Nanobody variants against a STAS/SEC14 domain-containing protein

The target was a STAS/SEC14 domain-containing protein from unclassified Thermoplasmatales.

Target sequence: MTYELEIKKPSFLVIKIKGKRTVDSIKEVTKQIVEKCEDNKISKVLVDVREFEERIKFSEIFDLASKQLPKIINNKINKVAIVDLKGFDYNKNFFENVARNRSHDVKIFTEYNEAVQWLS

Starting nanobody, numbered sequentially like the target: QVQLVESGGGLVQPGGSLRLSCAASGSVSSIIMMGWYRQAPGEQRESVASMFDDGSIYYADSVKGRFTISRDNAKNTVALQMNSLKPEDTAVYYCHAYARLRGRYYDYWGQGTQVTVSS

Co-folded model of the target and the binder:
């Protein structure tokens, strides 16, 4: 898994992620995102997963979204926009709704510019 | 709409066992996650065990190896076998279902059943 980071005005972090998604890689990237957000005093993130592959179980998605990621984030990120080519994918819709219902303002978009507007 | 009915709670000695059952009715084909949460007095409601549409299972760390979630022959019923019960397992246990209806997601809750582990 590889990723690219960029800070965009008016102040959100953009991350583009490539390769295979694992529970451990998602946790590690989340730690890097939190650190970058703290260092730059920003709390909004755009995660571009258009080149990312998901190979994790629903129980793992549930544990990440409801328990593990909120602990890592520790209320330091208050908006997450996820950009994915297949916004109606069952797994991705499940993740968005578990995260939204549990702790965080998370939304999945199929269009990059719509995600940018929602964060603005 | 989904309705959930729990059964099987009660009073048990430490080290004992109980079996909870939850029957779902209504729009049951829309259920994608079903299981149990629990809440002790003054505590937040916490996930205990869940079964998902892809066959995967979640257990809280505090119950792994002691509790087993299963689905009965009727797809609309899940059971929680609770073995080696401890006083800290004392709580109201709520059946929970997460359902997708016409592209939207909903949480459904049962009324709760009391489990008390005490001498």
């Amino acid at each position: 898994m590889t990723y690219e980071l960029e800070i965009k005005k008016p102040s959100f972090l953009v991350i583009k992620i490539k390769g295979k998604r694992t529970v451990d890689s998602i946790k590690e990237v989340t730690k890097q995102i939190v650190e970058k957000c703290e260092d730059n005093k920003i709390s909004k993130v755009l995660v571009d997963v258009r080149e990312f592959e998901e190979r994790i179980k629903f129980s793992e998605i549930f544990d990440l979204a409801s328990k593990q990621l909120p602990k890592i984030i520790n209320n330091k990120i208050n908006k997450v926009a996820i950009v994915d080519l297949k916004g109606f994918d069952y797994n991705k819709n499940f993740f968005e709704n578990v995260a939204r219902n549990r702790s965080h303002d998370v939304k999945i978009f199929t269009e990059y510019n719509e995600a940018v507007q929602w964060l603005s | 709409q989904v309705q959930l009915v729990e059964s099987g709670g009660g009073l048990v000695q430490p080290g004992g066992s109980l079996r909870l059952s939850c029957a779902a009715s209504g729009s049951v084909s829309s259920i994608i996650m079903m299981g149990w949460y629990r809440q002790a007095p003054g505590e937040q409601r916490e996930s205990v065990a869940s079964m998902f549409d892809d066959g995967s299972i979640y257990y809280a760390d505090s119950v792994k190896g002691r509790f087993t979630i299963s689905r009965d022959n009727a797809k609309n019923t899940v059971a929680l076998q609770m073995n080696s019960l401890k006083p800290e397992d004392t709580a109201v246990y709520y059946c929970h279902a997460y359902a997708r209806l016409r592209g939207r997601y909903y949480d459904y809750w049962g009324q709760g059943t009391q489990v008390t582990v005490s001498s």

All structures and binding effects described here were computed, and none was measured.

The first variant put tyrosine in place of the nanobody's Phe52 and phenylalanine in place of its Tyr58, both in CDR2. Predicted binding was greatly reduced. Phe52 had rested against the target's Phe58, Ser59, Phe62 and Phe94, while Tyr58 lay along the target's Phe62, Asp63 and Lys67. The variant could not be placed reliably. It added a hydroxyl in mostly nonpolar surroundings and removed one near charged residues, and either could have been costly. The starting design remained the running best.

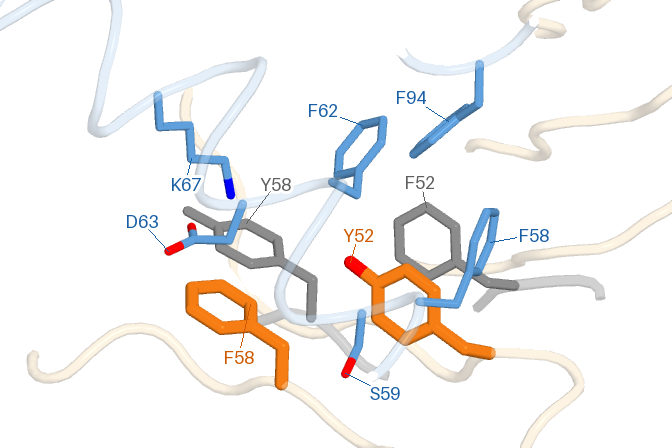
Tyrosine in place of Phe52 and phenylalanine in place of Tyr58 near target Phe58, Phe62, Asp63 and Phe94, with old side chains gray, new ones orange and target residues blue. Throughout, dashed lines are the polar contacts of just the one model drawn; a bond that most other predictions lack is treated as absent in the text.

Next came arginine in place of Phe52, phenylalanine in place of Tyr58 and, in CDR3, asparagine in place of Tyr105. The predicted effect was strongly negative, and no dependable binding arrangement emerged. A charge among the target's phenylalanines would be hard to bury, although the loss of the Tyr105 ring beside target Asn93 may also have mattered.

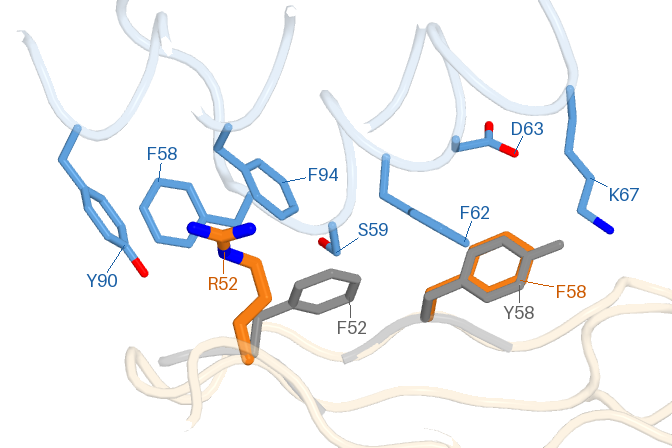
Arginine in place of Phe52 and phenylalanine in place of Tyr58, overlaid on the earlier pose near target Phe58, Phe62 and Phe94.

Glutamine in place of Phe52, with glutamate in place of Tyr98 and asparagine in place of Asp107 in CDR3, was predicted to weaken binding sharply. Tyr98 had leaned on the target's Phe94 and Asn97, whereas Asp107 had no lasting contact. The variant's position was uncertain, plausibly because polar side chains replaced both rings that met target Phe94.

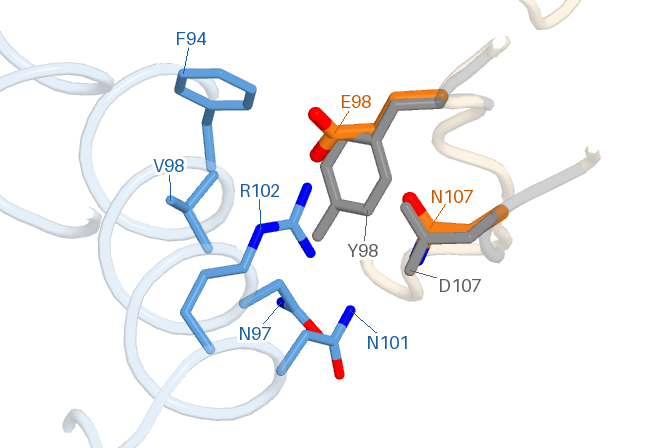
Glutamate in place of Tyr98 and asparagine in place of Asp107, overlaid on the earlier pose near target Phe94, Asn97 and Asn101.

With aspartate in place of Ser30 in CDR1 and isoleucine in place of Asp53 in CDR2, predicted binding was greatly improved. Asp53 had only grazed the target's Phe58 and Tyr90, but Ile53 settled against Phe58. Position 30 made no persistent contact before or after. Exchanging a carboxylate for a hydrocarbon beside an aromatic ring seems the likelier source of the gain, though the substitutions were not tested separately. This variant became the running best.

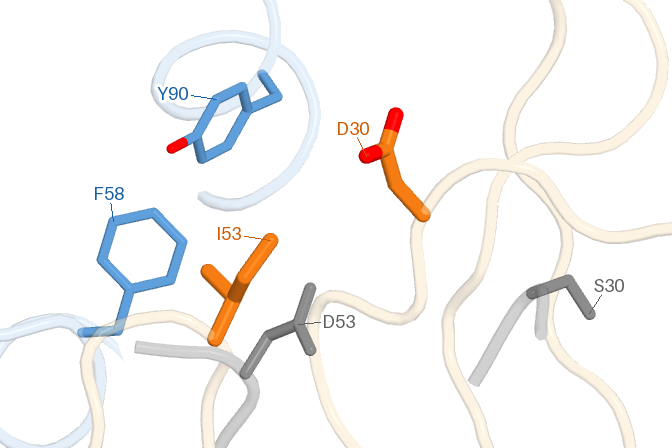
Isoleucine in place of Asp53 and aspartate in place of Ser30, with target Phe58 and Tyr90.

Leucine in place of Ile32 in CDR1 and tryptophan in place of Tyr105 left predicted binding essentially unchanged. Leu32 met the target's Phe58, Tyr90 and Phe94 just as Ile32 had. Trp105 kept the contact with target Asn93 and also reached Tyr90, without evident benefit. Both substitutions preserved the character of the side chain, which may explain the tolerance. Neither was carried forward from this variant.

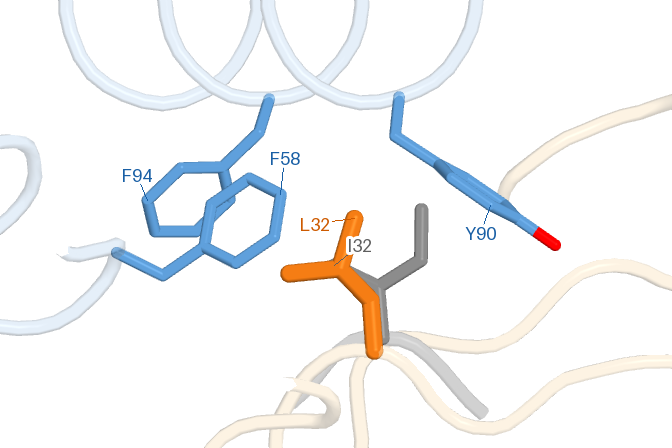
Leucine in place of Ile32, with target Phe58, Tyr90 and Phe94.

A variant with lysine in place of Ile32 and leucine in place of Phe52 was predicted to destabilize the complex severely. Both original residues had touched the target's Phe58 and Phe94, and the new pair gave no trustworthy model. Lysine brought a charge to that aromatic surface, and leucine may have covered it less fully than a ring.

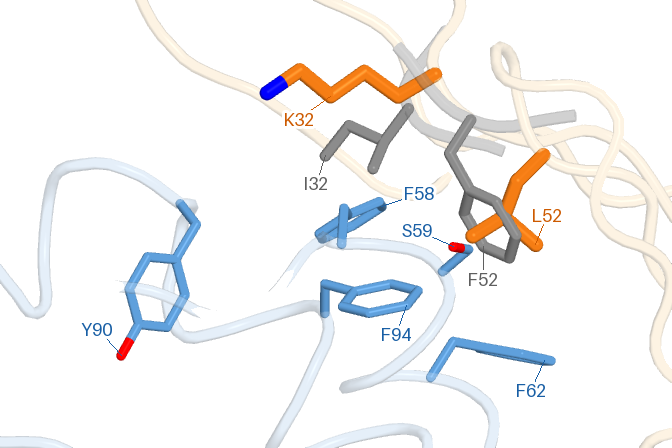
Leucine in place of Phe52 and lysine in place of Ile32, with target Phe58, Phe62, Tyr90 and Phe94.

Arginine in place of both Ser56 and Tyr58 in CDR2 had a strongly negative predicted effect. Ser56 had sat against the target's loop residue Lys57 and hydrogen-bonded to both the backbone and side chain of target Ser59. Tyr58 had covered target Phe62 and Asp63. The variant found no convincing placement, perhaps because a long cationic side chain could not reproduce the close fit of serine.

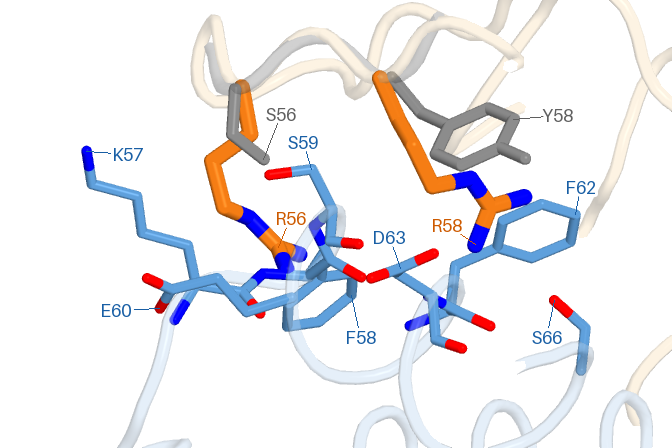
Arginine in place of Ser56 and Tyr58, overlaid on the earlier pose near target Lys57, Ser59, Phe62 and Asp63.

Another variant combined tyrosine in place of Met33 in CDR1, asparagine in place of Tyr98 and threonine in place of Tyr105. Predicted binding was reduced. Tyr33 kept methionine's contacts with the target's Phe62 and Phe94. Asn98, however, lost the tyrosine's contacts with target Phe94 and Asn97 and its hydrogen bond to the backbone of target Asn93. Thr105 left Asn93 and hydrogen-bonded to Asn97, while the nanobody's Asp107 lost the bond it made to Asn97 in the running best. The nanobody's Arg100 newly touched target Tyr90, but the gains apparently did not make up for the missing rings.

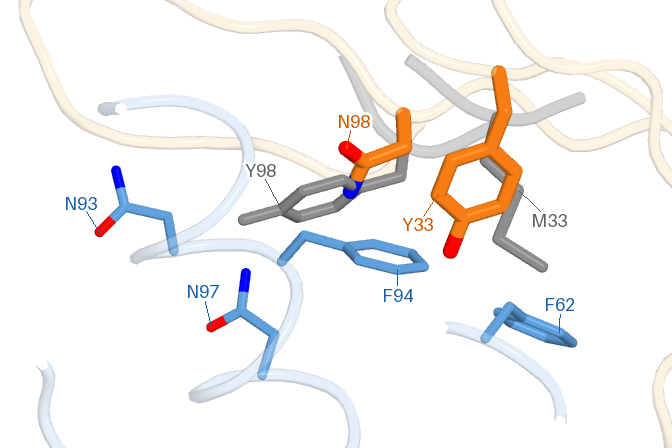
Tyrosine in place of Met33 and asparagine in place of Tyr98, with target Phe62, Asn93, Phe94 and Asn97.

Arginine in place of Ser56, paired with leucine in place of Tyr105, was predicted to weaken binding greatly. The complex was again poorly defined, this time with Tyr58 intact. That added to the suspicion that arginine disrupted the hydrogen bonds to target Ser59, though removing the ring beside target Asn93 could have contributed.

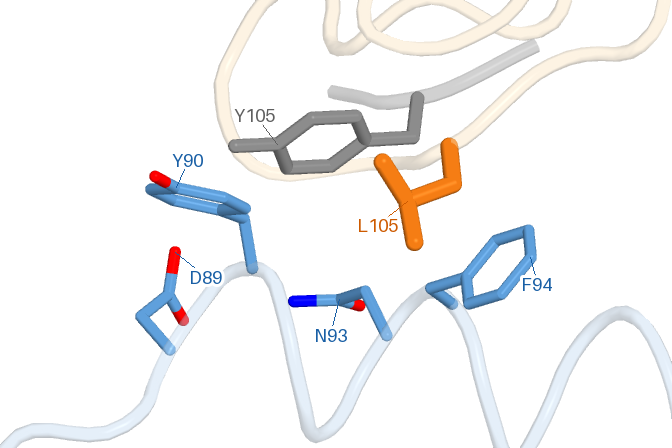
Leucine in place of Tyr105, overlaid on the earlier pose near target Tyr90, Asn93 and Phe94.

For lysine in place of Ser56, threonine in place of Ile57 and proline in place of Tyr105, the predicted effect was strongly negative. Lys56 touched target Ser59 without serine's hydrogen bonds. Thr57 lost isoleucine's faint contact with Ser59, and Pro105 no longer reached target Asn93. The nanobody shifted, so that its Met33, Asp54 and Tyr98 newly met the target's Phe58, Ser59 and Asn91, respectively. Meanwhile its Ile32, framework Ser47 and Ile53 came away from target Tyr90, Phe62 and Phe58. This suggested that the replaced residues had helped to hold its orientation.

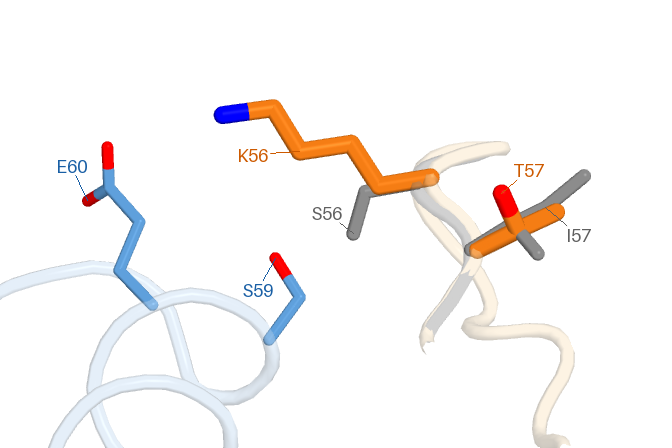
Lysine in place of Ser56 and threonine in place of Ile57 near target Ser59 and Glu60, with the old nanobody overlaid on the new pose.

Tyrosine in place of Phe52 with threonine in place of Tyr98 greatly reduced predicted binding. No reliable arrangement was found. Both positions had bordered target Phe94, and threonine was probably too short to span the helical surface from Asn93 to Asn97 as tyrosine had.

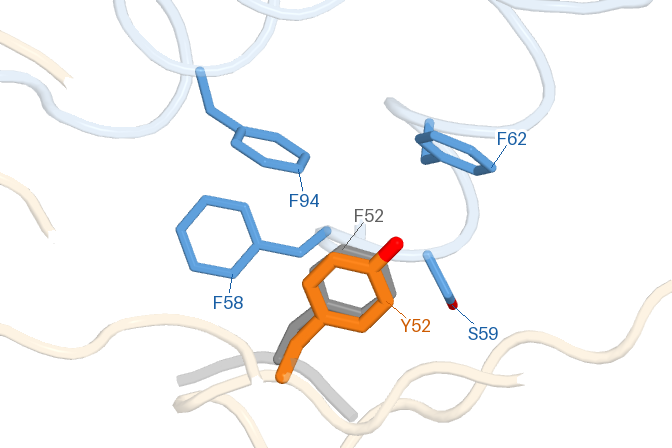
Tyrosine in place of Phe52, with target Phe58, Ser59, Phe62 and Phe94.

Tyrosine in place of Phe52 and phenylalanine in place of Tyr58 were then tried with glutamate in place of Asp107. This was predicted to destabilize the complex substantially. Tyr52 kept the contacts of Phe52, but the nanobody's Phe58 lost hold of target Phe62 and Asp63, and the longer Glu107 hydrogen-bonded to target Asn101 instead of Asn97. The nanobody's Met33 and Ser47 also parted from target Phe94 and Phe62, and Tyr98 lost its backbone hydrogen bond to target Asn93. Small chemical changes thus seemed to loosen the interface well beyond their own positions.

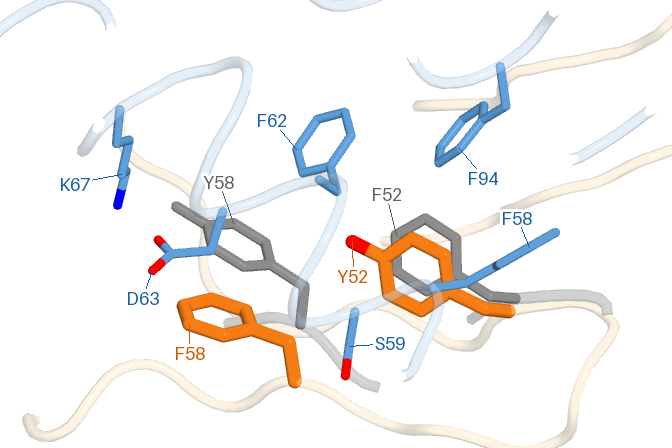
Tyrosine in place of Phe52 and phenylalanine in place of Tyr58, with target Phe58, Phe62, Asp63 and Phe94.

Predicted binding was far weaker with proline in place of Ile57 and arginine in place of Tyr98. The variant's placement was unresolved. Ile57 had only brushed target Ser59, but proline could have distorted the backbone between Ser56 and Tyr58, and arginine put a charge where a ring had met target Phe94.

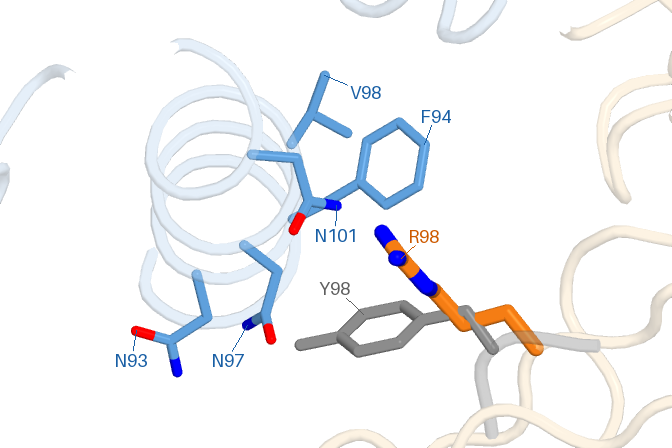
Arginine in place of Tyr98, with target Asn93, Phe94 and Asn97.

Tyrosine in place of Met33 and leucine in place of Asp107 gave a large negative predicted effect. Here Tyr33 kept target Phe94 but lost Phe62. Leu107 lay against target Asn97, unable to form aspartate's hydrogen bond, and an added contact between the nanobody's Tyr98 and target Asn93 did not compensate. Both variants with Tyr33 had lost that Asp107 bond, so the cost of the tyrosine itself was unclear.

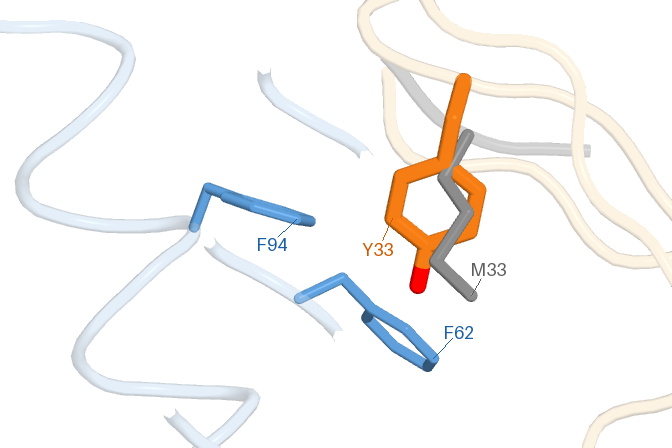
Tyrosine in place of Met33, with target Phe62 and Phe94.

Leucine in place of Ile32, arginine in place of Ile57 and phenylalanine in place of Tyr98 were together predicted to strengthen binding. Phe98 gave up the hydrogen bond to the backbone of target Asn93 but lay against Asn93, Phe94 and Asn97, suggesting that the ring mattered more than the hydroxyl. Leu32 kept target Tyr90 and Phe94 while losing Phe58, and Arg57, like isoleucine, only skimmed target Ser59. The nanobody's Asp30 now rested against target Tyr90 and hydrogen-bonded to it. No single substitution could be credited, and all three were carried into the new running best.

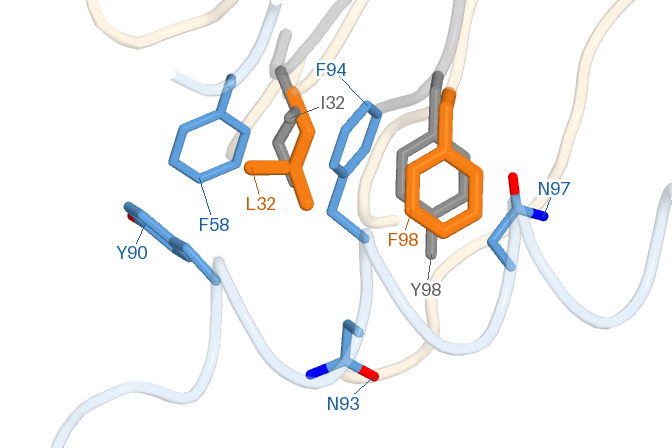
Phenylalanine in place of Tyr98 and leucine in place of Ile32, with target Phe58, Tyr90, Asn93, Phe94 and Asn97.

Leucine in place of Phe52 and valine in place of Tyr58 were predicted to weaken binding severely. Both rings had bordered target Phe62, and without them no credible complex was obtained. Hydrophobic character alone appeared insufficient, perhaps because smaller branched side chains cover less of the helix.

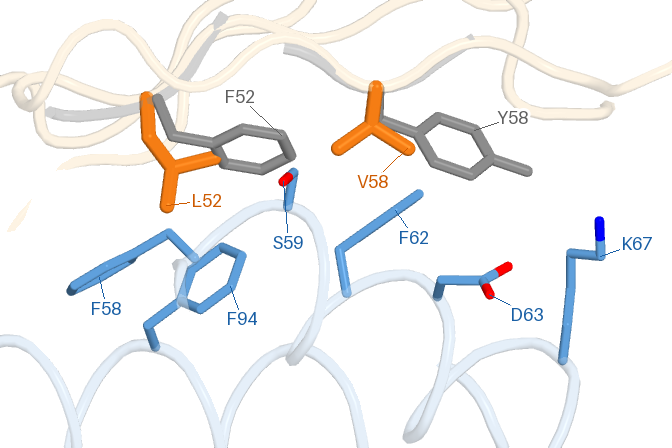
Leucine in place of Phe52 and valine in place of Tyr58, overlaid on the earlier pose near target Phe58, Phe62, Asp63 and Phe94.

With threonine in place of Ser56, glutamate in place of Tyr58 and methionine in place of Asp107, predicted binding fell steeply. The binding mode was uncertain. Threonine kept a hydroxyl but may have crowded target Ser59, glutamate could have been repelled by target Asp63, and methionine lacked the carboxylate that had bonded to target Asn97.

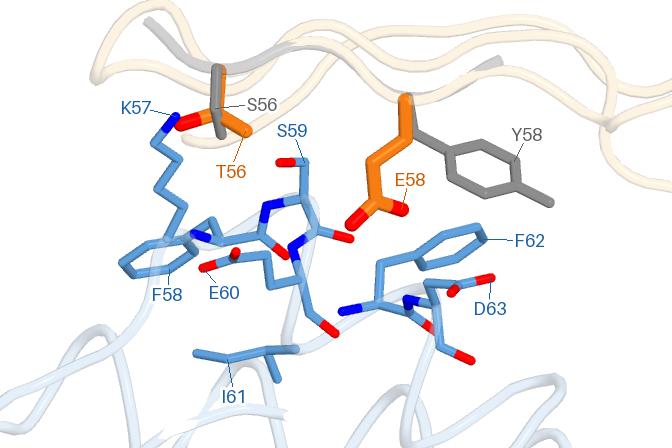
Glutamate in place of Tyr58 and threonine in place of Ser56, overlaid on the earlier pose near target Lys57, Ser59, Phe62 and Asp63.

The predicted effect of leucine in place of Phe52 with tyrosine in place of Asp107 was also strongly negative. As in every variant carrying Leu52, the nanobody could not be positioned with certainty. That pointed to a need for the ring among the target's phenylalanines, although bulky Tyr107 may also have disturbed the contact with target Asn97.

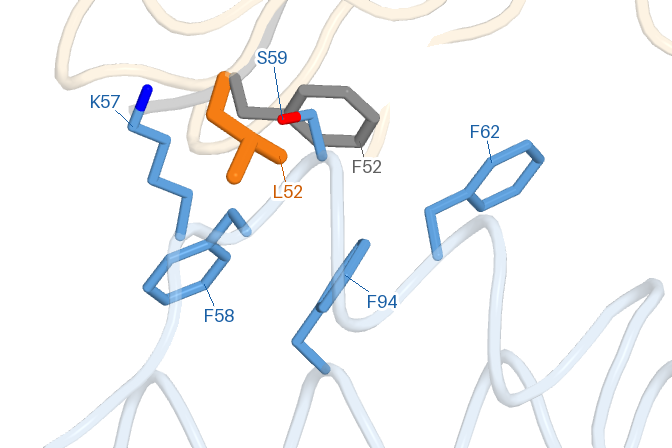
Leucine in place of Phe52, overlaid on the earlier pose near target Phe58, Ser59, Phe62 and Phe94.

Phenylalanine in place of Asp30 and isoleucine in place of Phe98 greatly reduced predicted binding. Phe30 lost both the hydrogen bond and the contact with target Tyr90, and the nanobody's Ile53 lost touch with that residue too. Ile98 retained only a glancing contact with target Asn97, probably lacking the reach of a ring. A new hydrogen bond from the nanobody's Tyr105 to the backbone of Tyr90 did not offset these losses.

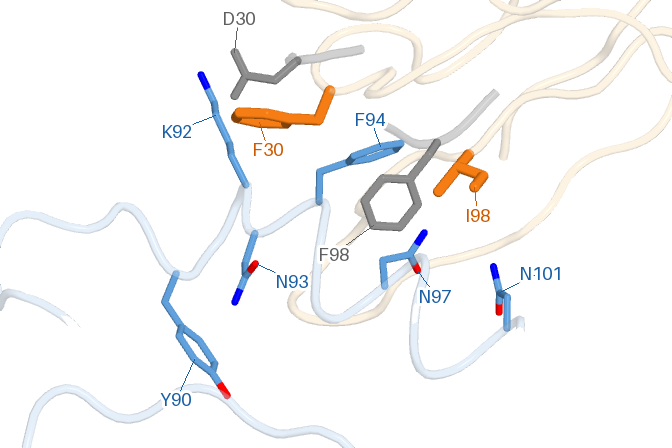
Isoleucine in place of Phe98 and phenylalanine in place of Asp30, with target Tyr90, Asn93, Phe94 and Asn97.

The best design overall carried aspartate in place of Ser30, leucine in place of Ile32, isoleucine in place of Asp53, arginine in place of Ile57 and phenylalanine in place of Tyr98. Its predicted binding was greatly improved over the start, and its interface was modelled with confidence.

Final nanobody sequence: QVQLVESGGGLVQPGGSLRLSCAASGSVSDILMMGWYRQAPGEQRESVASMFIDGSRYYADSVKGRFTISRDNAKNTVALQMNSLKPEDTAVYYCHAFARLRGRYYDYWGQGTQVTVSS

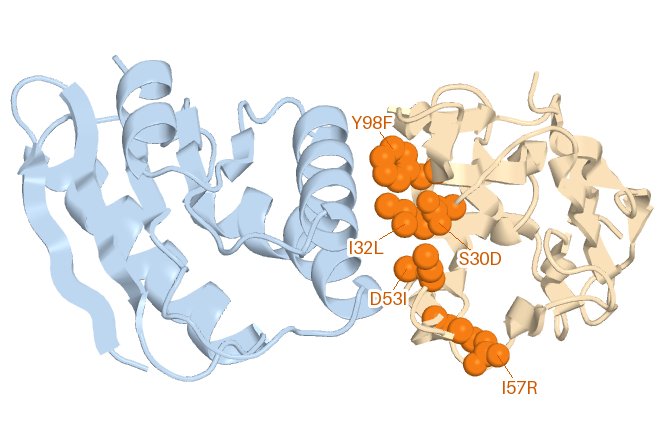
The whole final complex, with the target pale blue, the nanobody pale orange and side chains that differ from the start as orange spheres.

The predictions favored a nanobody that covered the target's helical aromatic patch of Phe58, Phe62, Tyr90 and Phe94 with nonpolar side chains: phenylalanine at 52, isoleucine at 53, leucine or isoleucine at 32, and methionine at 33. They also favored aromatic rings at 98 and 105 along the target's Asn93 to Asn97 stretch, and tyrosine at 58 beside target Phe62 and Asp63. Polar contacts in the best design came from the nanobody's small Ser56 to target Ser59, Asp54 to the backbone of target Phe58, Asp30 to target Tyr90 and Asp107 to target Asn97, along with a salt bridge from framework Asp61 to target Lys67.

The predictions disfavored charges facing the aromatic patch, nonaromatic residues at 98 or 105, and every replacement tried at 52, 56, 58 or 107. Since substitutions always came in groups, these preferences are inferences from recurring patterns.